Substitutions in a minibinder against a DUF3757 protein

Our target is a DUF3757 domain-containing protein from Rhodobacterales.

Target sequence: MLALGLIAVSNSAFAAPPLTCEGYEPDWFLTLTETQAQIRFGRKTDFEIPQSNIAEGQENWPRAYTLIADFDTAIVLVNEVSCALAGREWPITAHVLTQRGQTPILLTGCCTVAE

Starting binder: SKEENEKIVKETKEYIDENAKNVPEMMMIAMSTLNAAIQAGFSKEDIIFIQKELAGFLADKMKEEQ

The two are predicted to dock like this:
Amino acid sequence: MLALGLIAVSNSAFAAPPLTCEGYEPDWFLTLTETQAQIRFGRKTDFEIPQSNIAEGQENWPRAYTLIADFDTAIVLVNEVSCALAGREWPITAHVLTQRGQTPILLTGCCTVAE
Amino acid sequence: SKEENEKIVKETKEYIDENAKNVPEMMMIAMSTLNAAIQAGFSKEDIIFIQKELAGFLADKMKEEQ
Repeated sequence: MLALGLIAVSNSAFAAPPLTCEGYEPDWFLTLTETQAQIRFGRKTDFEIPQSNIAEGQENWPRAYTLIADFDTAIVLVNEVSCALAGREWPITAHVLTQRGQTPILLTGCCTVAE
Repeated sequence: SKEENEKIVKETKEYIDENAKNVPEMMMIAMSTLNAAIQAGFSKEDIIFIQKELAGFLADKMKEEQ
């Protein structure tokens, strides 16, 4: 078995679970798959995900996603840490930083694995 | 250039290590670097490279705060 990151990176890319995330005050929603994302914060913006990363030496978490659209970029960080939102417990914490033109907006919230 | 992009990433990582107290502050610094590169007219390929390197660094930092 090779100790390089290649097989693990390949498995992570294929095994990465789709996520749904949200927060409020302000309200926002995010869907993530391995290759695509949609952020809704007022408007919906569709992103491609050319790259995602698992933290060095880890199997699944934390994860970082690079989101690219024609007129926007975003970074999404997620970690499997219990996350309370509006009286619910979620299994994953999220931070979403959008470029949104020239005024970056940092959104926080919670995620769960999507079906 | 590749050398310029790598220098920007390195300098940003060093600045984050010296100045940021938590993951949110680290993210704001990373985006400030990306916005500056966009304003300076870096190509889409350069922006993706810089963003990828900084996002990986941020994931590593998030692990360290566990």

Every structure and binding outcome here is a computer prediction, not a measurement.

1. We begin with I38M, in the binder's second helix, where Ile38 only grazes the target's Gln99. Modeling suggests that the binder retains its affinity, and the starting design remains our baseline. Methionine rests against Gln99, and the binder's Met31 and Gln51 pick up contacts with the target's Thr73, but these additions apparently count for little.

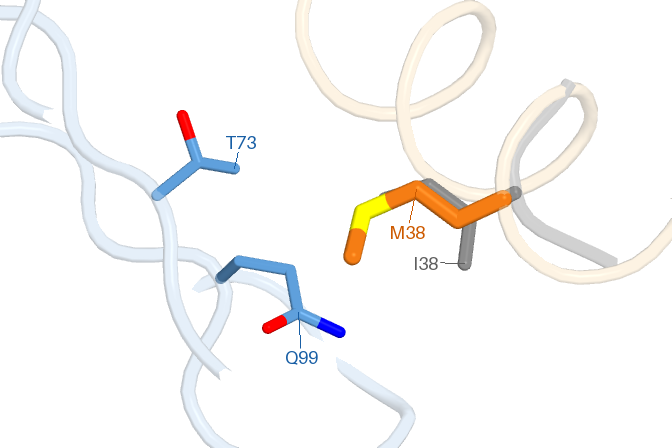
I38M beside the target's Thr73 and Gln99, with the old side chain gray, the new one orange and target residues blue. Only one of the repeated predictions is pictured each time, with dashes for its possible hydrogen bonds; only those that persist from model to model count as bonds in the text.

2. K52S is in the third helix, where Lys52 lies against the target's Gln51. Relative to the baseline, it seems to favor complex formation strongly, so we carry it forward. Serine keeps that contact and hydrogen-bonds to the target's Thr66. Elsewhere, the binder's Met28, Ile48 and Gln51 gain contacts with the target's Leu97, Pro50 and Thr73, respectively. A small polar residue probably lets the helix settle better against these strands.

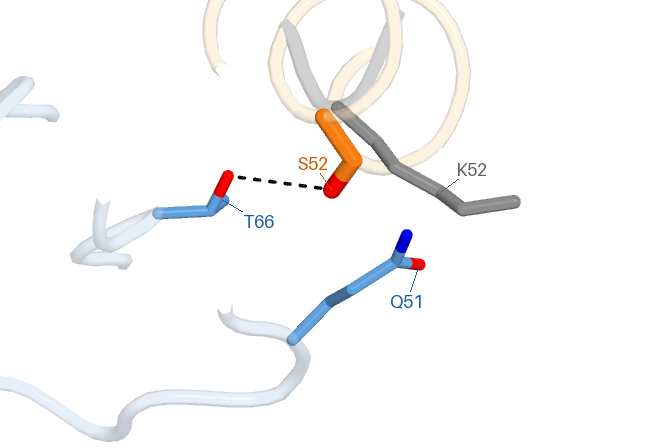
K52S with the target's Gln51 and Thr66.

3. One turn back is I48M. Ile48 nestles against the target's Pro50 and Ile68. In predicted binding, the baseline has a large advantage over this mutant. Methionine keeps Pro50 but loses Ile68, which suggests that the compact, branched isoleucine fills this hydrophobic spot better.

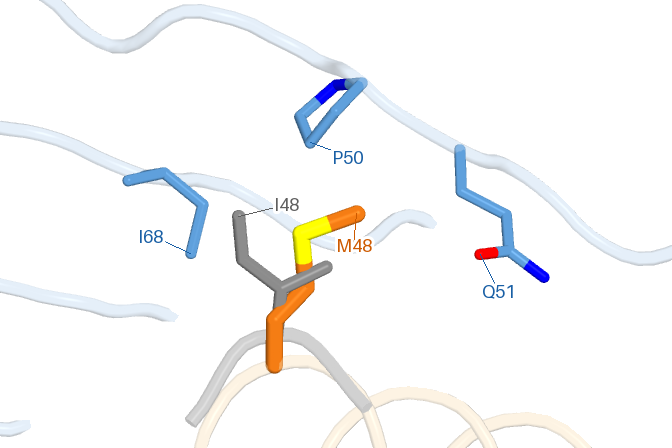
I48M with the target's Pro50, Gln51 and Ile68.

4. Now take A55Y, in the middle of the third helix. The binder's Ala55 lightly brushes the target's Ala64, Thr66, Ile75 and Leu77. We'd expect this mutant to bind far more weakly than the baseline. No reliable bound arrangement emerges, so we can only infer that there is too little room for a ring.

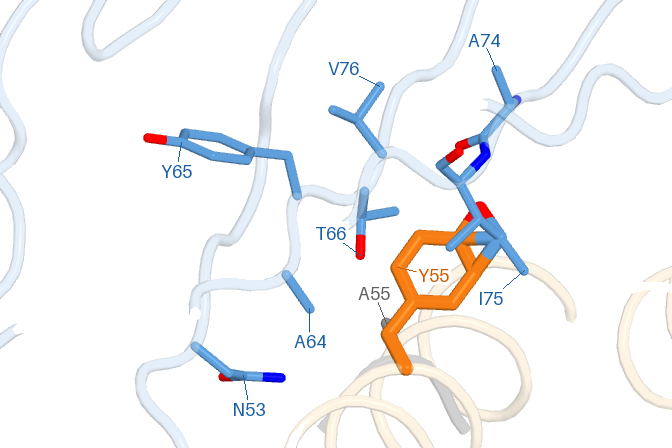
A55Y near the target's Asn53, Ala64, Thr66 and Ile75.

5. A turn further along is A59L, where the binder's Ala59 sits against the target's Ala55. With this substitution, the binder's predicted hold loosens sharply. The mutant cannot be placed on the target with confidence, plausibly because leucine is too big for a gap that suits a methyl group.

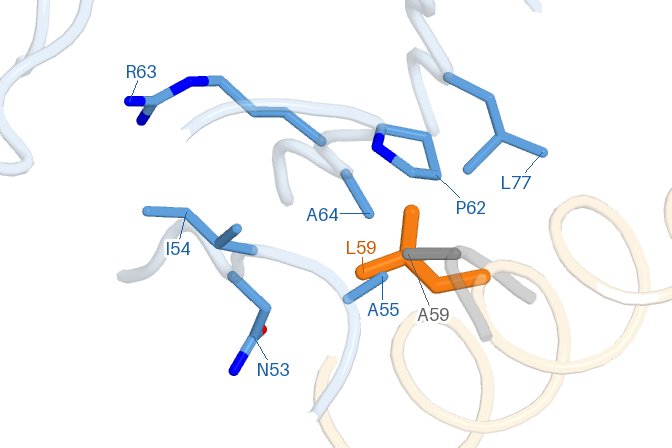
A59L near the target's Ala55, Pro62, Ala64 and Leu77.

6. L34F returns us to the second helix, where Leu34 just reaches the target's Ile75. Modeling suggests that the binder loses affinity. Phenylalanine actually makes fuller contact with Ile75, so the contacts don't explain the loss.

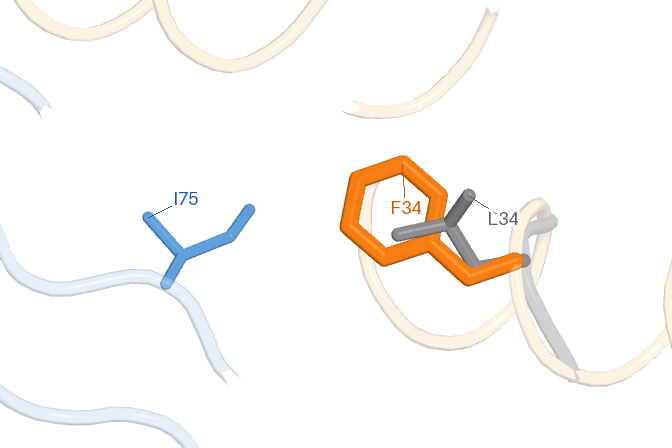
L34F with the target's Ile75.

7. With A55F we revisit the binder's Ala55 and its light contact with the target's Ala64, Thr66, Ile75 and Leu77. Relative to the baseline, this seems to disfavor complex formation strongly. Again the binding mode is uncertain. Phenylalanine lacks tyrosine's hydroxyl, so the likely problem is the bulk they share.

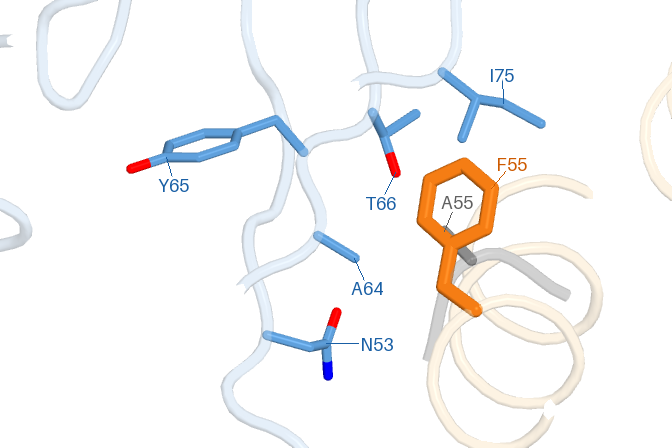
A55F near the target's Asn53, Ala64, Thr66 and Ile75.

8. Next door is G56D. The binder's Gly56 skims the target's Asn53 and Ala64. In the predicted comparison, the baseline comes out far ahead. Aspartate presses against Asn53 without forming a hydrogen bond. It may hold the helix away from the target, or bury a charge that has no partner.

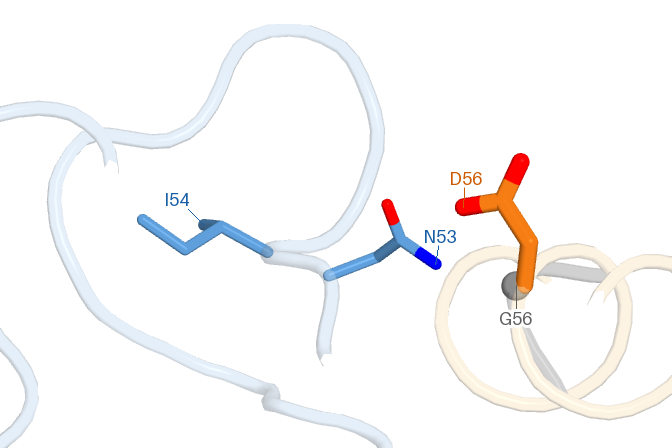
G56D with the target's Asn53 and Ile54.

9. D60E lengthens an acidic side chain in the third helix. Asp60 hydrogen-bonds to the backbone of the target's Glu56, close to that residue's own negative charge. We'd expect weaker binding than the baseline's. Glutamate keeps the bond and the like-charge pairing, and adds packing with the target's Ala55 and Glu56. However, the binder's Gln66 loses its hydrogen bond to the target's Asn79, perhaps because the longer chain shifts the helix end.

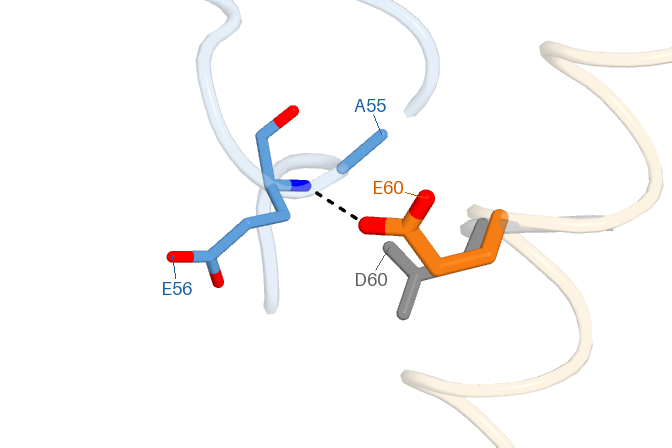
D60E with the target's Ala55 and Glu56.

10. Consider L58D, also in the third helix. Leu58 lies across the target's Ile75 and Leu77. Here the modeled grip on the target loosens greatly, and no convincing complex forms. Aspartate would presumably give up its surrounding water to face hydrocarbon that offers nothing in return.

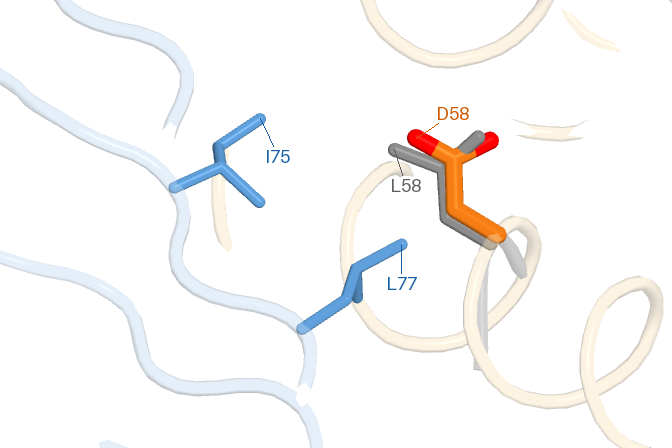
L58D with the target's Ile75 and Leu77.

11. A59E again replaces the binder's Ala59, which rests on the target's Ala55. Modeling suggests a large loss of affinity, and the binder's placement becomes uncertain. Since both leucine and glutamate fare badly, size is the simplest explanation, though charge may add to the cost.

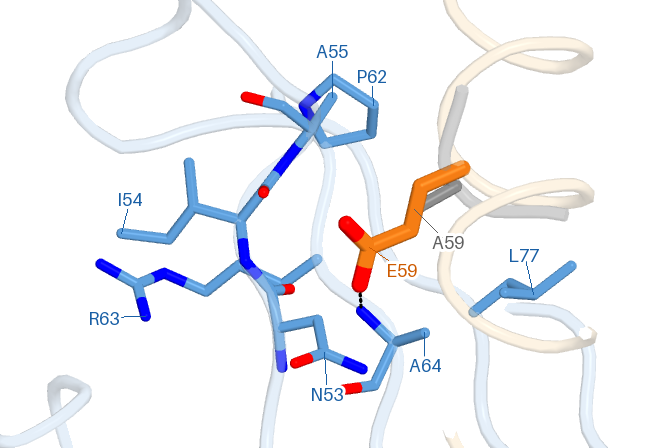
A59E near the target's Ala55, Pro62, Ala64 and Leu77.

12. K63L lies near the end of the third helix, where Lys63 leans on the target's Ala55, Gln58 and Pro62. This seems to favor complex formation, and the mutant becomes our baseline. Leucine keeps the same partners. The site probably uses lysine's hydrocarbon stem, and leucine supplies similar packing without a charge to accommodate.

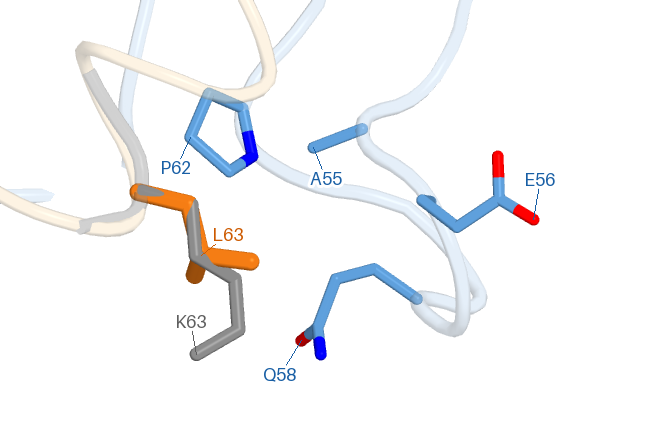
K63L with the target's Ala55, Glu56, Gln58 and Pro62.

13. L63I swaps that leucine, lying against the target's Ala55, Gln58 and Pro62, for its isomer. For predicted binding, the advantage goes to the baseline by a wide margin. Isoleucine touches the same residues, but the binder's Met62 loses the target's Val78. Being hydrophobic is apparently not enough. Unlike lysine and leucine, isoleucine branches right beside the backbone, which may disturb the helix's fit.

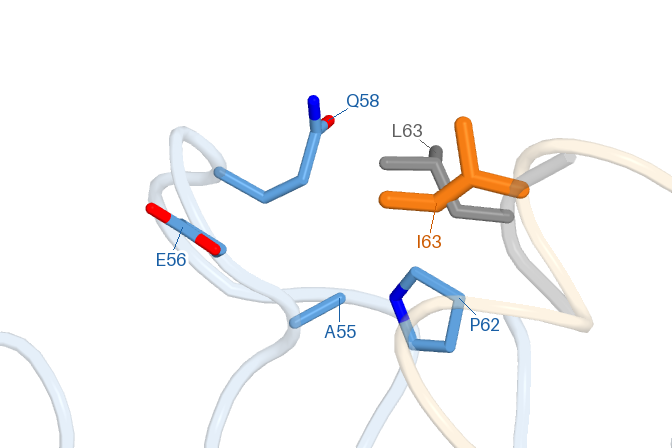
L63I with the target's Ala55, Glu56, Gln58 and Pro62.

14. M62E changes the neighboring residue. The binder's Met62 contacts the target's Pro62, Leu77, Val78 and Asn79. We'd expect stronger binding than the baseline's, so this substitution also stays. Glutamate gives up Val78, keeps the others and hydrogen-bonds to Asn79. That bond seems to outweigh the lost packing, which includes the binder's Met28 on the target's Pro104 and the binder's Leu58 on the target's Leu77.

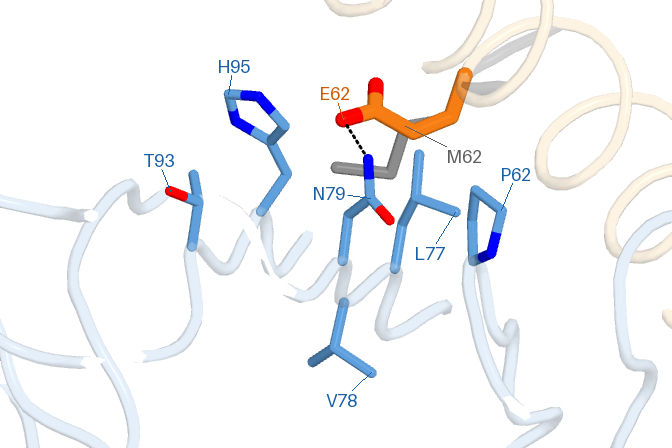
M62E with the target's Pro62, Leu77, Val78 and Asn79.

15. L58H takes us back to the binder's Leu58, now resting on the target's Ile75. With histidine there, the predicted hold slackens dramatically, and no dependable docking is found. Together with the aspartate result, this suggests that polar groups are a poor match for this hydrophobic surface.

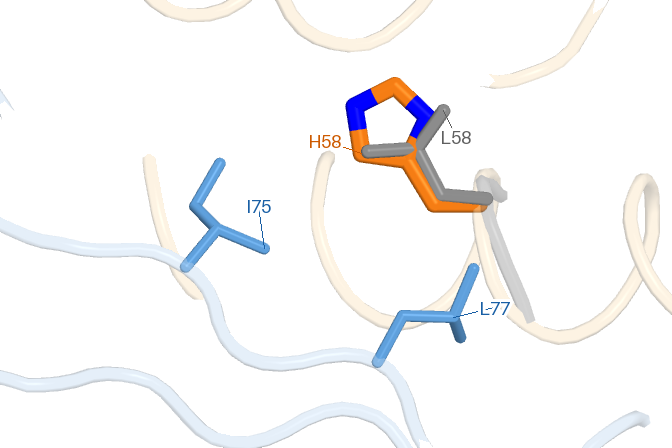
L58H with the target's Ile75 and Leu77.

16. S32G is in the second helix, where Ser32 has no consistent contact with the target. Modeling suggests that affinity is retained, and the baseline stands. Glycine has no steady partner either, which fits a position outside the interface. The binder's Met28 regains the target's Pro104, to no clear benefit.

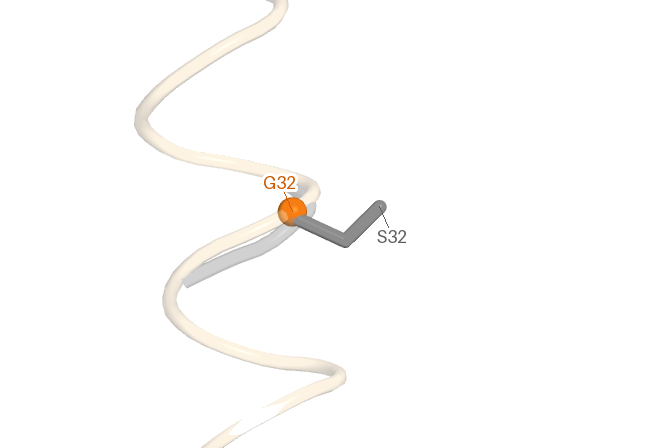
S32G, with no target residue close enough to be drawn.

Our best design is therefore K52S/M62E/K63L. Its interface is modeled with confidence, and it is predicted to bind far better than the starting binder.

Final binder: SKEENEKIVKETKEYIDENAKNVPEMMMIAMSTLNAAIQAGFSKEDIIFIQSELAGFLADKELEEQ

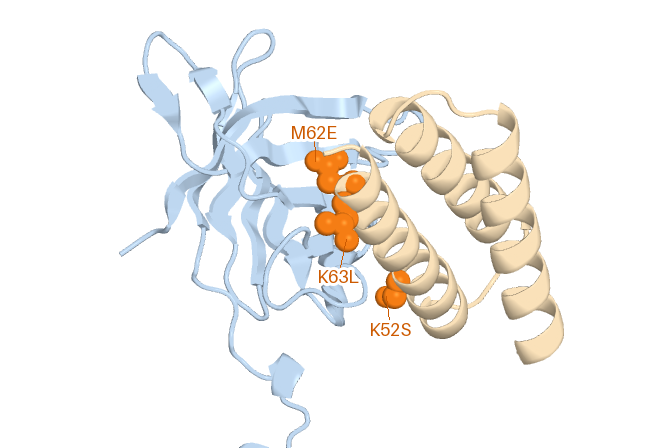
The final complex, with the target pale blue, the binder pale orange and the side chains that differ from the start as orange spheres.

So what does this target want? The predictions favor a hydrophobic center, with the binder's Ile48 on the target's Pro50 and Ile68, and the binder's Leu58 on the target's Ile75. The binder's Met27, Met28 and Met31 also gather around the target's Leu97, although we have not varied them.

Around that center, the predictions favor well-placed hydrogen bonds: the binder's Ser52 to the target's Thr66, its Asp60 to the backbone of the target's Glu56, and its Glu62 and Gln66 to the target's Asn79. At binder position 63, they prefer leucine to lysine or isoleucine.

They also favor keeping the binder's Ala55, Gly56 and Ala59 small, where the third helix appears to run close to the target. Binder positions 32 and 38 tolerate the substitutions tried. The changes to avoid are added bulk at 55, 56 and 59, polar residues at 58, methionine at 48, phenylalanine at 34 and glutamate at 60.